# A minibinder for ribosomal RNA large subunit methyltransferase G

A tryptophan on a helix marks this site on the target, ribosomal RNA large subunit methyltransferase G. With nearby phenylalanine, valine and leucine side chains, it forms a nonpolar patch bordered by charged residues and loops. The binder is a helical protein of 71 residues. All structures and binding outcomes here are computed, not measured.

Target sequence: MPLFATPFAQLDLVRQPEQDGEPLQAFDAADEYLLNQLHERGVTAQCRVLVLNDAFGALAASLAPHVQVTSSGDSHLGFLALRKNLARNGLDLGSVRFVPASETAVGPFDHVLVKVPKTLALLEEQLIRLHGQLAPGAQVVAAGMVKHLPRAAGDLLERYIGPMHASLAVKKARLLIAEAAERPQPRSPYPTRYRLEQPPLTLLNHANVFCREGLDIGTRAFLPHLPRSLGALRAADLGCGNGVLGIAYALLNPQAELALVDESYMAVQSARENWRAALGERPATFRADDGLAGQAAGSLDLVLCNPPFHQQQVVGDFLAWRMFLQARDALAAGGELWIVGNRHLGYHAKLKRLFRGVEQVAANPKFVILKAGK

Starting binder: DELTDDEIFKNLYYIYEYFYGDDGNFDDDDEEDKEAEKEFNGLFQRFLNGEETDEDYKLLKKLMKYIKKKR

A model of the two together, with the target as the first chain:
Amino acid sequence: MPLFATPFAQLDLVRQPEQDGEPLQAFDAADEYLLNQLHERGVTAQCRVLVLNDAFGALAASLAPHVQVTSSGDSHLGFLALRKNLARNGLDLGSVRFVPASETAVGPFDHVLVKVPKTLALLEEQLIRLHGQLAPGAQVVAAGMVKHLPRAAGDLLERYIGPMHASLAVKKARLLIAEAAERPQPRSPYPTRYRLEQPPLTLLNHANVFCREGLDIGTRAFLPHLPRSLGALRAADLGCGNGVLGIAYALLNPQAELALVDESYMAVQSARENWRAALGERPATFRADDGLAGQAAGSLDLVLCNPPFHQQQVVGDFLAWRMFLQARDALAAGGELWIVGNRHLGYHAKLKRLFRGVEQVAANPKFVILKAGK
Amino acid sequence: DELTDDEIFKNLYYIYEYFYGDDGNFDDDDEEDKEAEKEFNGLFQRFLNGEETDEDYKLLKKLMKYIKKKR
């Protein structure tokens, strides 16, 4: 396994989840470029460095022995990778302060290193939350691979942080370098809200929540067909997003025990807030998790899942299959997985491979509702 | 020769991360990488649908070796 060699450290890094065989690299050229640039600026042990969206903890683990590191992002998988990679390299988890992206990382910070996320709304909210958190003379440096680095990322840095310039590309990575300047107190466009008529709900969505502007069309197809009056089943909303599916199920099943799980901290925050608004003090579990990895085997009677849609079918299919495997493991004998899927994705065959029986509950021209029995 | 569902997932995940991960391994200008991706897409669908054959297990091993050598 190749070590990640930086000006600050040599590290043995793995991905989360781990792979069999020879591991894939858990760092990229953007990580290298960010660390090289920080090294050229010079740092001391008193420097306070914020790292945003560090997928495998490469940045945080490199810097932890040398400066005061805060790491923040919206991915629980990113936190798990950070924890694992700190331990693999003899570093204590307490050497890095982790702050979920659902919370403000309280500064002041002398340097901020950003891996530009796929979702510009997440970047925007993160930059907004830096207001008042930057030390005088702070620099915010964002990075990404050139083909995945939109012009809008630079515009957001200019808008919320200060004057920005782009670096030359190095190994297909580019830096966007912003010098902290006075900016007016920003007003965040997040969370967004939309209203649903059936059931009557107002749904709040933090920046990184899927379909934050309106009800996902797959979920819209699913809601009329949710099972009802099933008594005190132990149920989970897997990949819950803003929680609408689990909340709607809970309204139809007053005795059900609900867990709403997502790997996004902002999704879990949205689900918790929406649950409270719709169902008050009714207890439920809200958990940032790697799907159902934290769920005890055989501990659930029902899993509800609207698998993520992706433009690349392979990506969508892989994510869905992982969720189906996790659901099968978490379900008790006789328990059921209920899903919605686009008809062209062939989920009946995929579920049939994994479960004892598969039944179509409903369909329309675009979507099918399936239940699979363990 | 048959793999458990969990073992199949782990092998396919390894190949998937090469092509679709954020680490920059896949080169969409490389004709060999593009051909390997096409073979993986077919293989992936057959495994997910329970339609894999002995030839697909051989192709899985071939793709694992290919990725190991490329980067």

Each design is made from, and compared with, the best one so far, called the incumbent.

## Y14Q

Tyr14, in the binder's first helix, lies against the target's loop residues Gln19, Glu22 and Leu24. How does Y14Q stack up against the incumbent on predicted binding?

Roughly level, so the starting design stays. Glutamine keeps Gln19, leaves Leu24 and hydrogen-bonds to the backbone of Glu22. The polar bond may offset the lost ring contact.

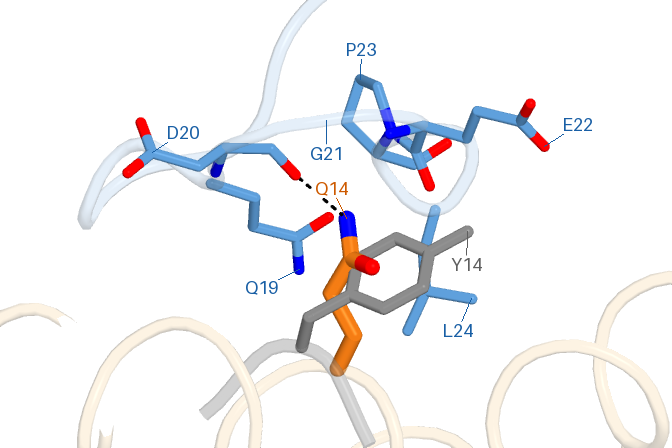
Y14Q, with the old side chain gray, the new one orange, and target residues including Gln19, Glu22 and Leu24 blue. In every panel, a dashed line is a polar contact in that particular model; the text goes by what most predictions agree on, which may be fewer bonds.

## E52D

Glu52, in a binder loop, forms a salt bridge with the target's Arg353. Is the binder improved by E52D?

It appears not; predicted binding worsens, and Glu52 stays. The aspartate cannot be placed reliably. It has the same charge but is one carbon shorter, so it probably reaches the arginine less easily.

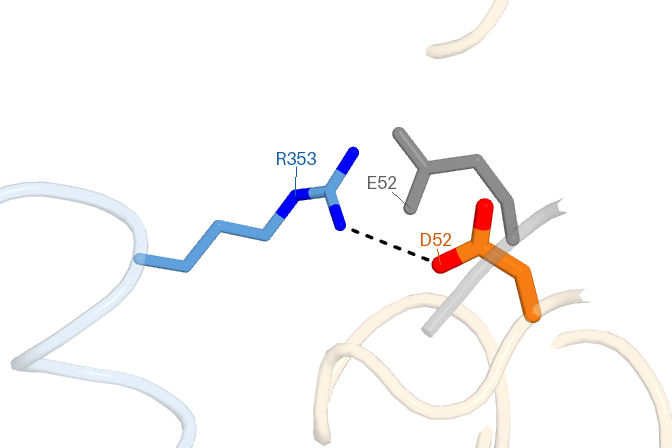
E52D beside the target's Arg353.

## L48S

Leu48, in the binder's second helix, touches the target's Asp317, Trp321 and Lys350. Does L48S make a better, worse or equivalent binder?

A better one, by prediction, and it becomes the incumbent. Serine still meets Trp321 and Lys350 but leaves Asp317. Binder Phe9, Leu12 and Phe44 gain contact with target Trp321, Phe318 and Lys350, respectively, while binder Ile8 loses Trp321. A smaller side chain may let the helices settle more snugly.

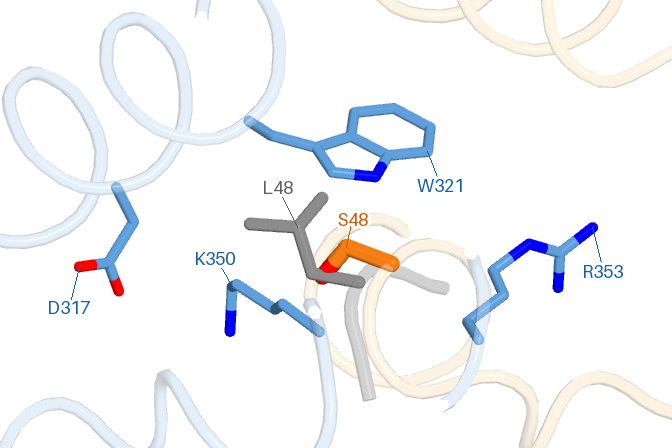
L48S among the target's Asp317, Trp321, Lys350 and Arg353.

## E52A

The binder's Glu52 still pairs with the target's Arg353. Does E52A lose or gain affinity relative to the incumbent?

It loses a great deal of predicted affinity and is dropped. Alanine makes no lasting contact with the target, and binder Leu12 parts from target Phe318. Together with E52D, this suggests that both charge and reach matter here.

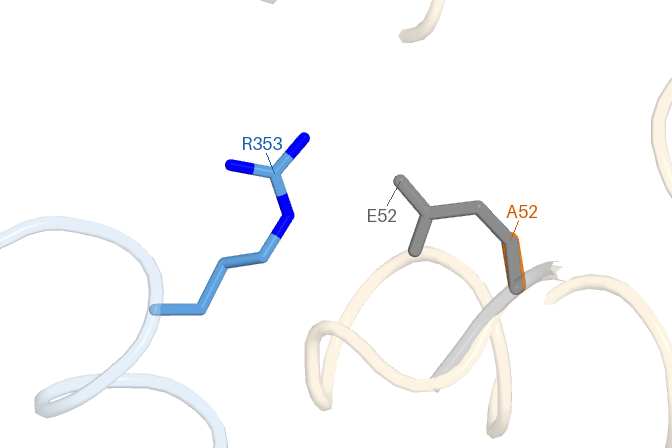
E52A beside the target's Arg353.

## N25E

Asn25, in a binder loop, only grazes the target's Arg15. Is binding gained or reduced with N25E?

Neither; computed binding is about the same, and Asn25 stays. Glutamate does form a salt bridge with Arg15. However, binder Glu17 and Asp23 pair with that arginine from the start, so another acid may add little.

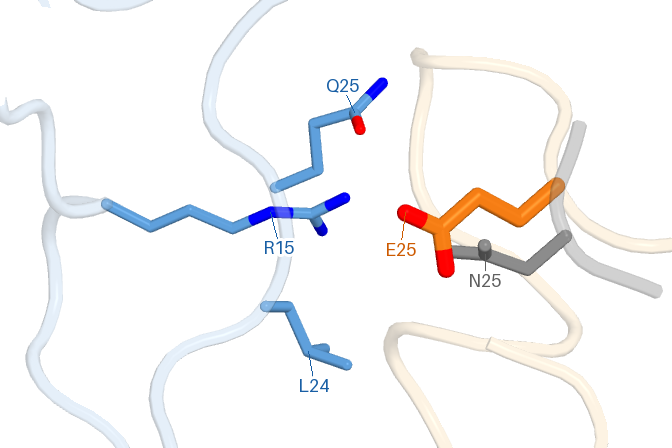
N25E near the target's Arg15, Leu24 and Gln25.

## F9M

Phe9, in the binder's first helix, rests against the target's Phe318, Trp321, Arg322 and Leu325. What does F9M do to affinity?

It raises predicted affinity, and F9M joins L48S in the incumbent. Methionine touches the same residues, and its flexible nonpolar chain may fit among them better than a rigid ring. Elsewhere, binder Ile8 replaces Leu12 against target Trp321, binder Tyr18 replaces Glu17 against target Leu24, and binder Asp28 gains a salt bridge with target Lys147.

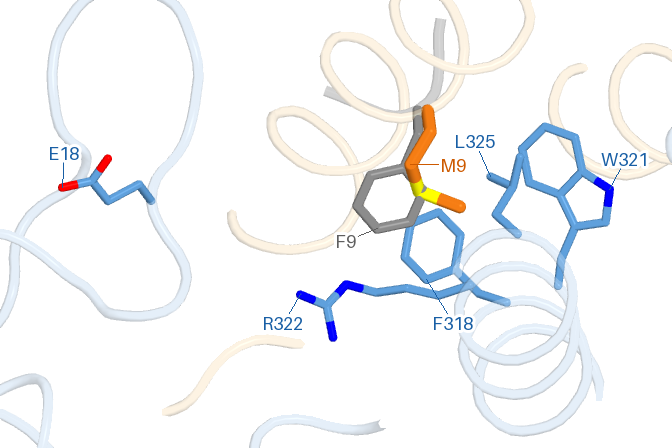
F9M among the target's Phe318, Trp321, Arg322 and Leu325.

## N49G

Asn49, in the binder's second helix, touches the target's Ala349 and hydrogen-bonds to its Lys350. Where does N49G stand against the incumbent on predicted binding?

Far behind it, so Asn49 stays. Glycine only brushes target Ala349 and Arg353, and the hydrogen bond is gone. That loss is a likely cause, and glycine's flexibility may also weaken the helix.

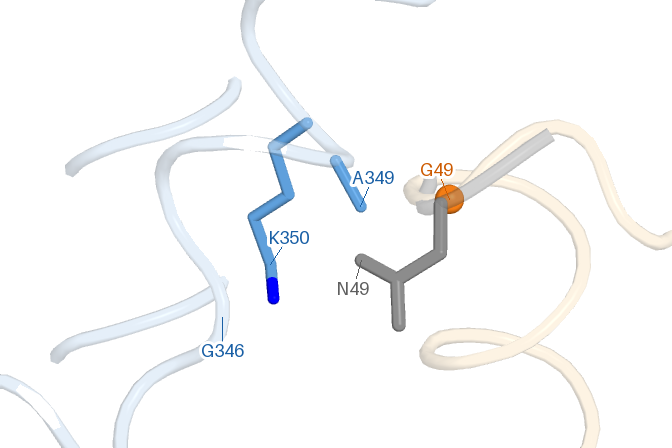
N49G near the target's Gly346, Ala349 and Lys350.

## N25Y/S48L

The binder's Asn25 skims the target's Arg15, Leu24 and Gln25. Binder Ser48 touches target Trp321 and Lys350, and in this incumbent also hydrogen-bonds to the lysine. Does N25Y/S48L improve the binder?

It appears not; modelled binding is far worse, and neither substitution is kept. The tyrosine makes only glancing contact with Gln25, while the leucine regains target Asp317 but cannot make serine's hydrogen bond. The salt bridge from binder Asp28 to target Lys147 also disappears. The earlier L48S result makes leucine a suspect, but the tyrosine may share the blame.

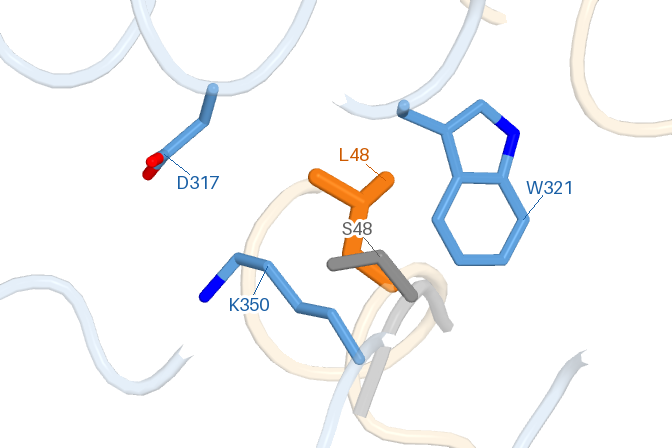
S48L among the target's Asp317, Trp321 and Lys350.

## Y13F/Y16F

In the binder's first helix, Tyr13 meets the target's Pro17 and Phe318, and Tyr16 meets the target's Val315 and Phe318. Is Y13F/Y16F a better binder, a worse one or an equivalent one?

A worse one, as computed, so the incumbent stands. Binder Phe16 keeps the same partners, whereas Phe13 leaves Pro17 and adds target Trp321, Arg322 and Leu325. It may crowd the patch that binder Met9 occupies, and binder Ile8 does lose Trp321. This design alone cannot separate the two substitutions.

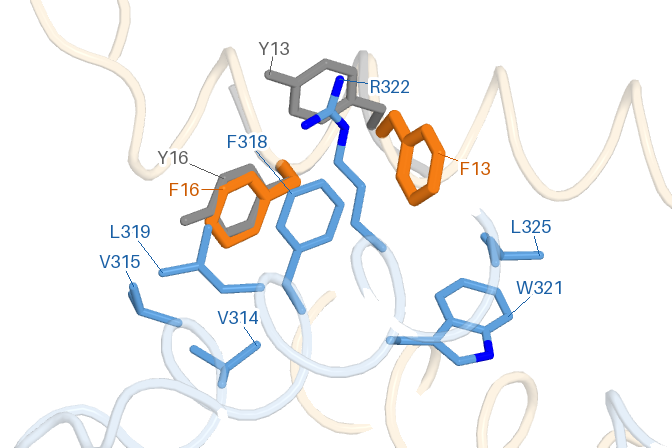
Y13F/Y16F with target residues including Val315, Phe318, Trp321, Arg322 and Leu325.

## Y14Q/Y16F

The binder's Tyr14 now touches the target's Leu24, while binder Tyr16 lies against target Val315 and Phe318. Does Y14Q/Y16F gain or lose affinity relative to the incumbent?

It gains predicted affinity, and both substitutions are carried forward. Gln14 touches target Gln19 and hydrogen-bonds to the backbone of target Glu22. Phe16 keeps the tyrosine's partners and adds target Leu319, a nonpolar setting that may suit a ring without a hydroxyl.

Neither substitution can take sole credit. Y14Q alone is neutral in the starting design, and Y16F appears only in pairs, so the benefit may depend on the combination.

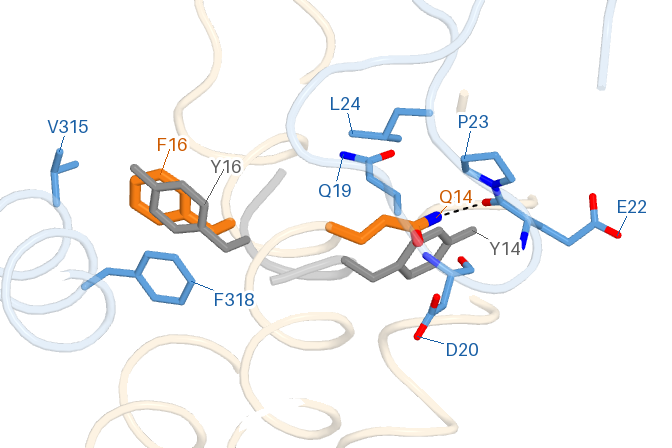
Y14Q/Y16F with target residues including Gln19, Glu22, Leu24, Val315 and Phe318.

## M9D

The binder's Met9 nestles among the target's Phe318, Trp321, Arg322 and Leu325. Is binding gained or reduced with M9D?

Greatly reduced, by prediction, so Met9 stays. Aspartate scarcely reaches Trp321 and Leu325, and binder Asp5 loses its salt bridges with target Arg328 and Arg353. Despite the nearby arginine, a short, charged side chain probably fills this greasy patch poorly and is costly to pull from water.

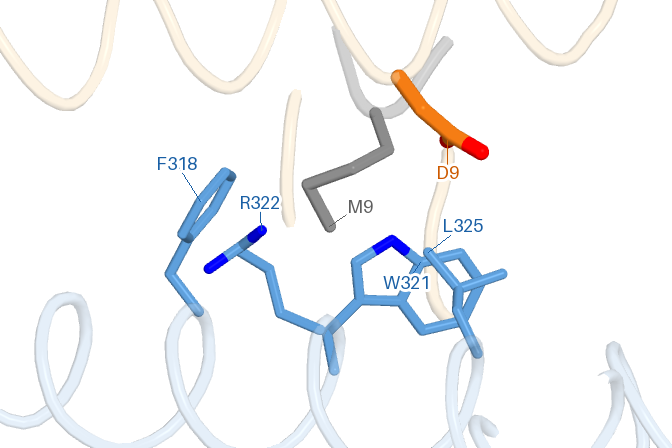
M9D among the target's Phe318, Trp321, Arg322 and Leu325.

## F47M

Phe47, in the binder's second helix, hydrogen-bonds through its backbone to the target's Arg353. What does F47M do to affinity?

It leaves predicted affinity about unchanged, and Phe47 stays. Methionine makes the same bond, as expected for an interaction that does not use the side chain.

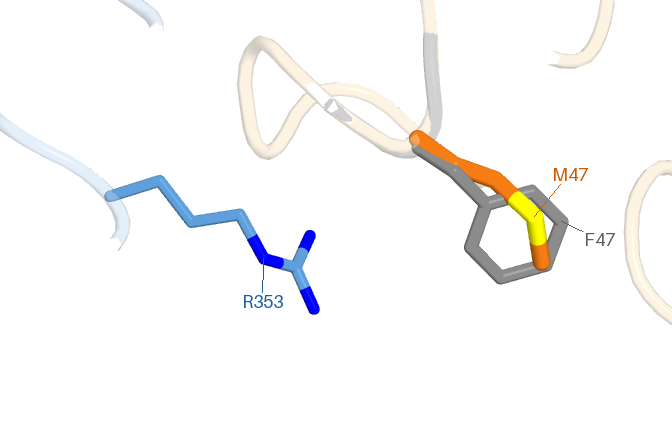
F47M beside the target's Arg353.

## Y13L

The binder's Tyr13 now contacts the target's Pro17, Phe318 and Arg322. How does Y13L compare with the incumbent on computed binding?

About level, so Tyr13 stays. Leucine keeps Pro17 and Phe318 but gives up Arg322, suggesting that an aromatic ring is dispensable here. Unlike the earlier phenylalanine, it does not move toward target Trp321.

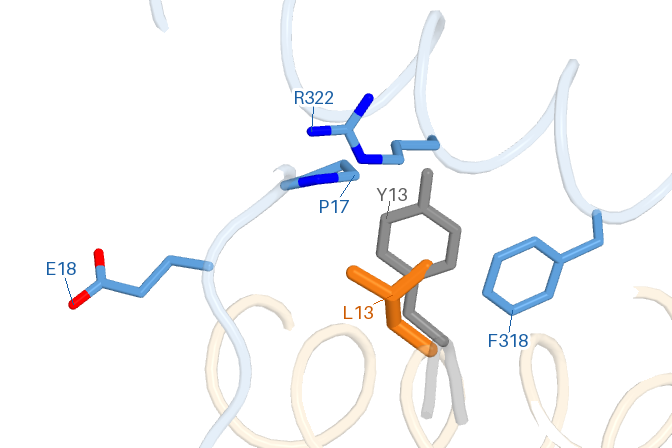
Y13L near the target's Pro17, Glu18, Phe318 and Arg322.

## F47I

The binder's Phe47 still holds the target's Arg353 by a backbone hydrogen bond. Is the binder improved by F47I?

It appears not; predicted binding hardly changes, and the incumbent stands. Isoleucine preserves the bond, although binder Ile8 loses contact with target Trp321. As with methionine, the backbone seems to matter more than which nonpolar side chain it carries.

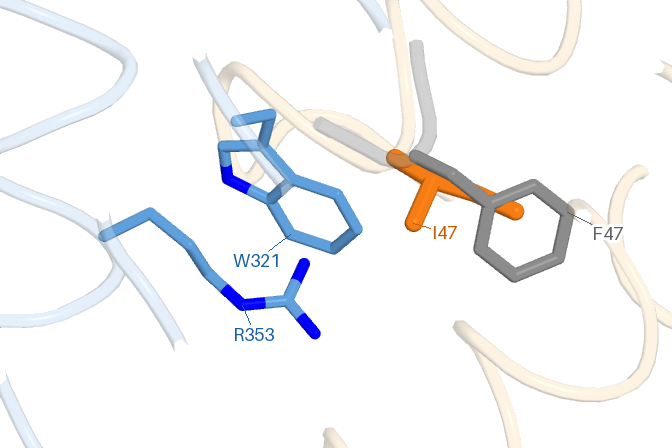
F47I near the target's Trp321 and Arg353.

## F9M/Y14Q/Y16F/L48S

The best design overall carries F9M/Y14Q/Y16F/L48S. It is predicted to bind far better than the starting binder, and its interface is modelled with confidence.

Final binder: DELTDDEIMKNLYQIFEYFYGDDGNFDDDDEEDKEAEKEFNGLFQRFSNGEETDEDYKLLKKLMKYIKKKR

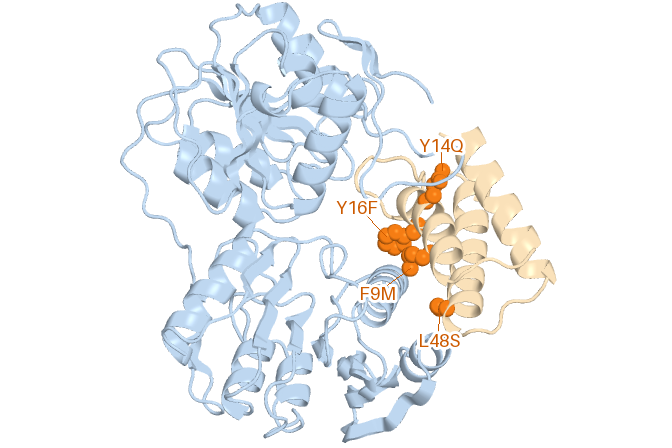
The whole final complex, with the target pale blue, the binder pale orange and the side chains that differ from the start as orange spheres.

## What this target wants from a binder

The predictions favor nonpolar side chains against the target's helical patch around Phe318 and Trp321. At binder position 9, flexible methionine does better than phenylalanine, and at position 48, small, polar serine does better than leucine. Phenylalanine at 16 is favored together with glutamine at 14, which reaches the backbone of a target loop. Binder Ile8, Leu12, Tyr20, Phe40 and Phe44 also cover the patch, though no substitution tests them.

At the rim, the predictions favor polar side chains that reach their partners: binder Glu52 for target Arg353, and binder Asn49 for target Lys350. Other binder positions are more tolerant, with 13 accepting leucine, 25 glutamate, and 47 methionine or isoleucine, all without predicted gain.

The predictions argue against aspartate at binder position 9, glycine at 49, and a shortened or uncharged side chain at 52. They also disfavor the pairs N25Y/S48L and Y13F/Y16F.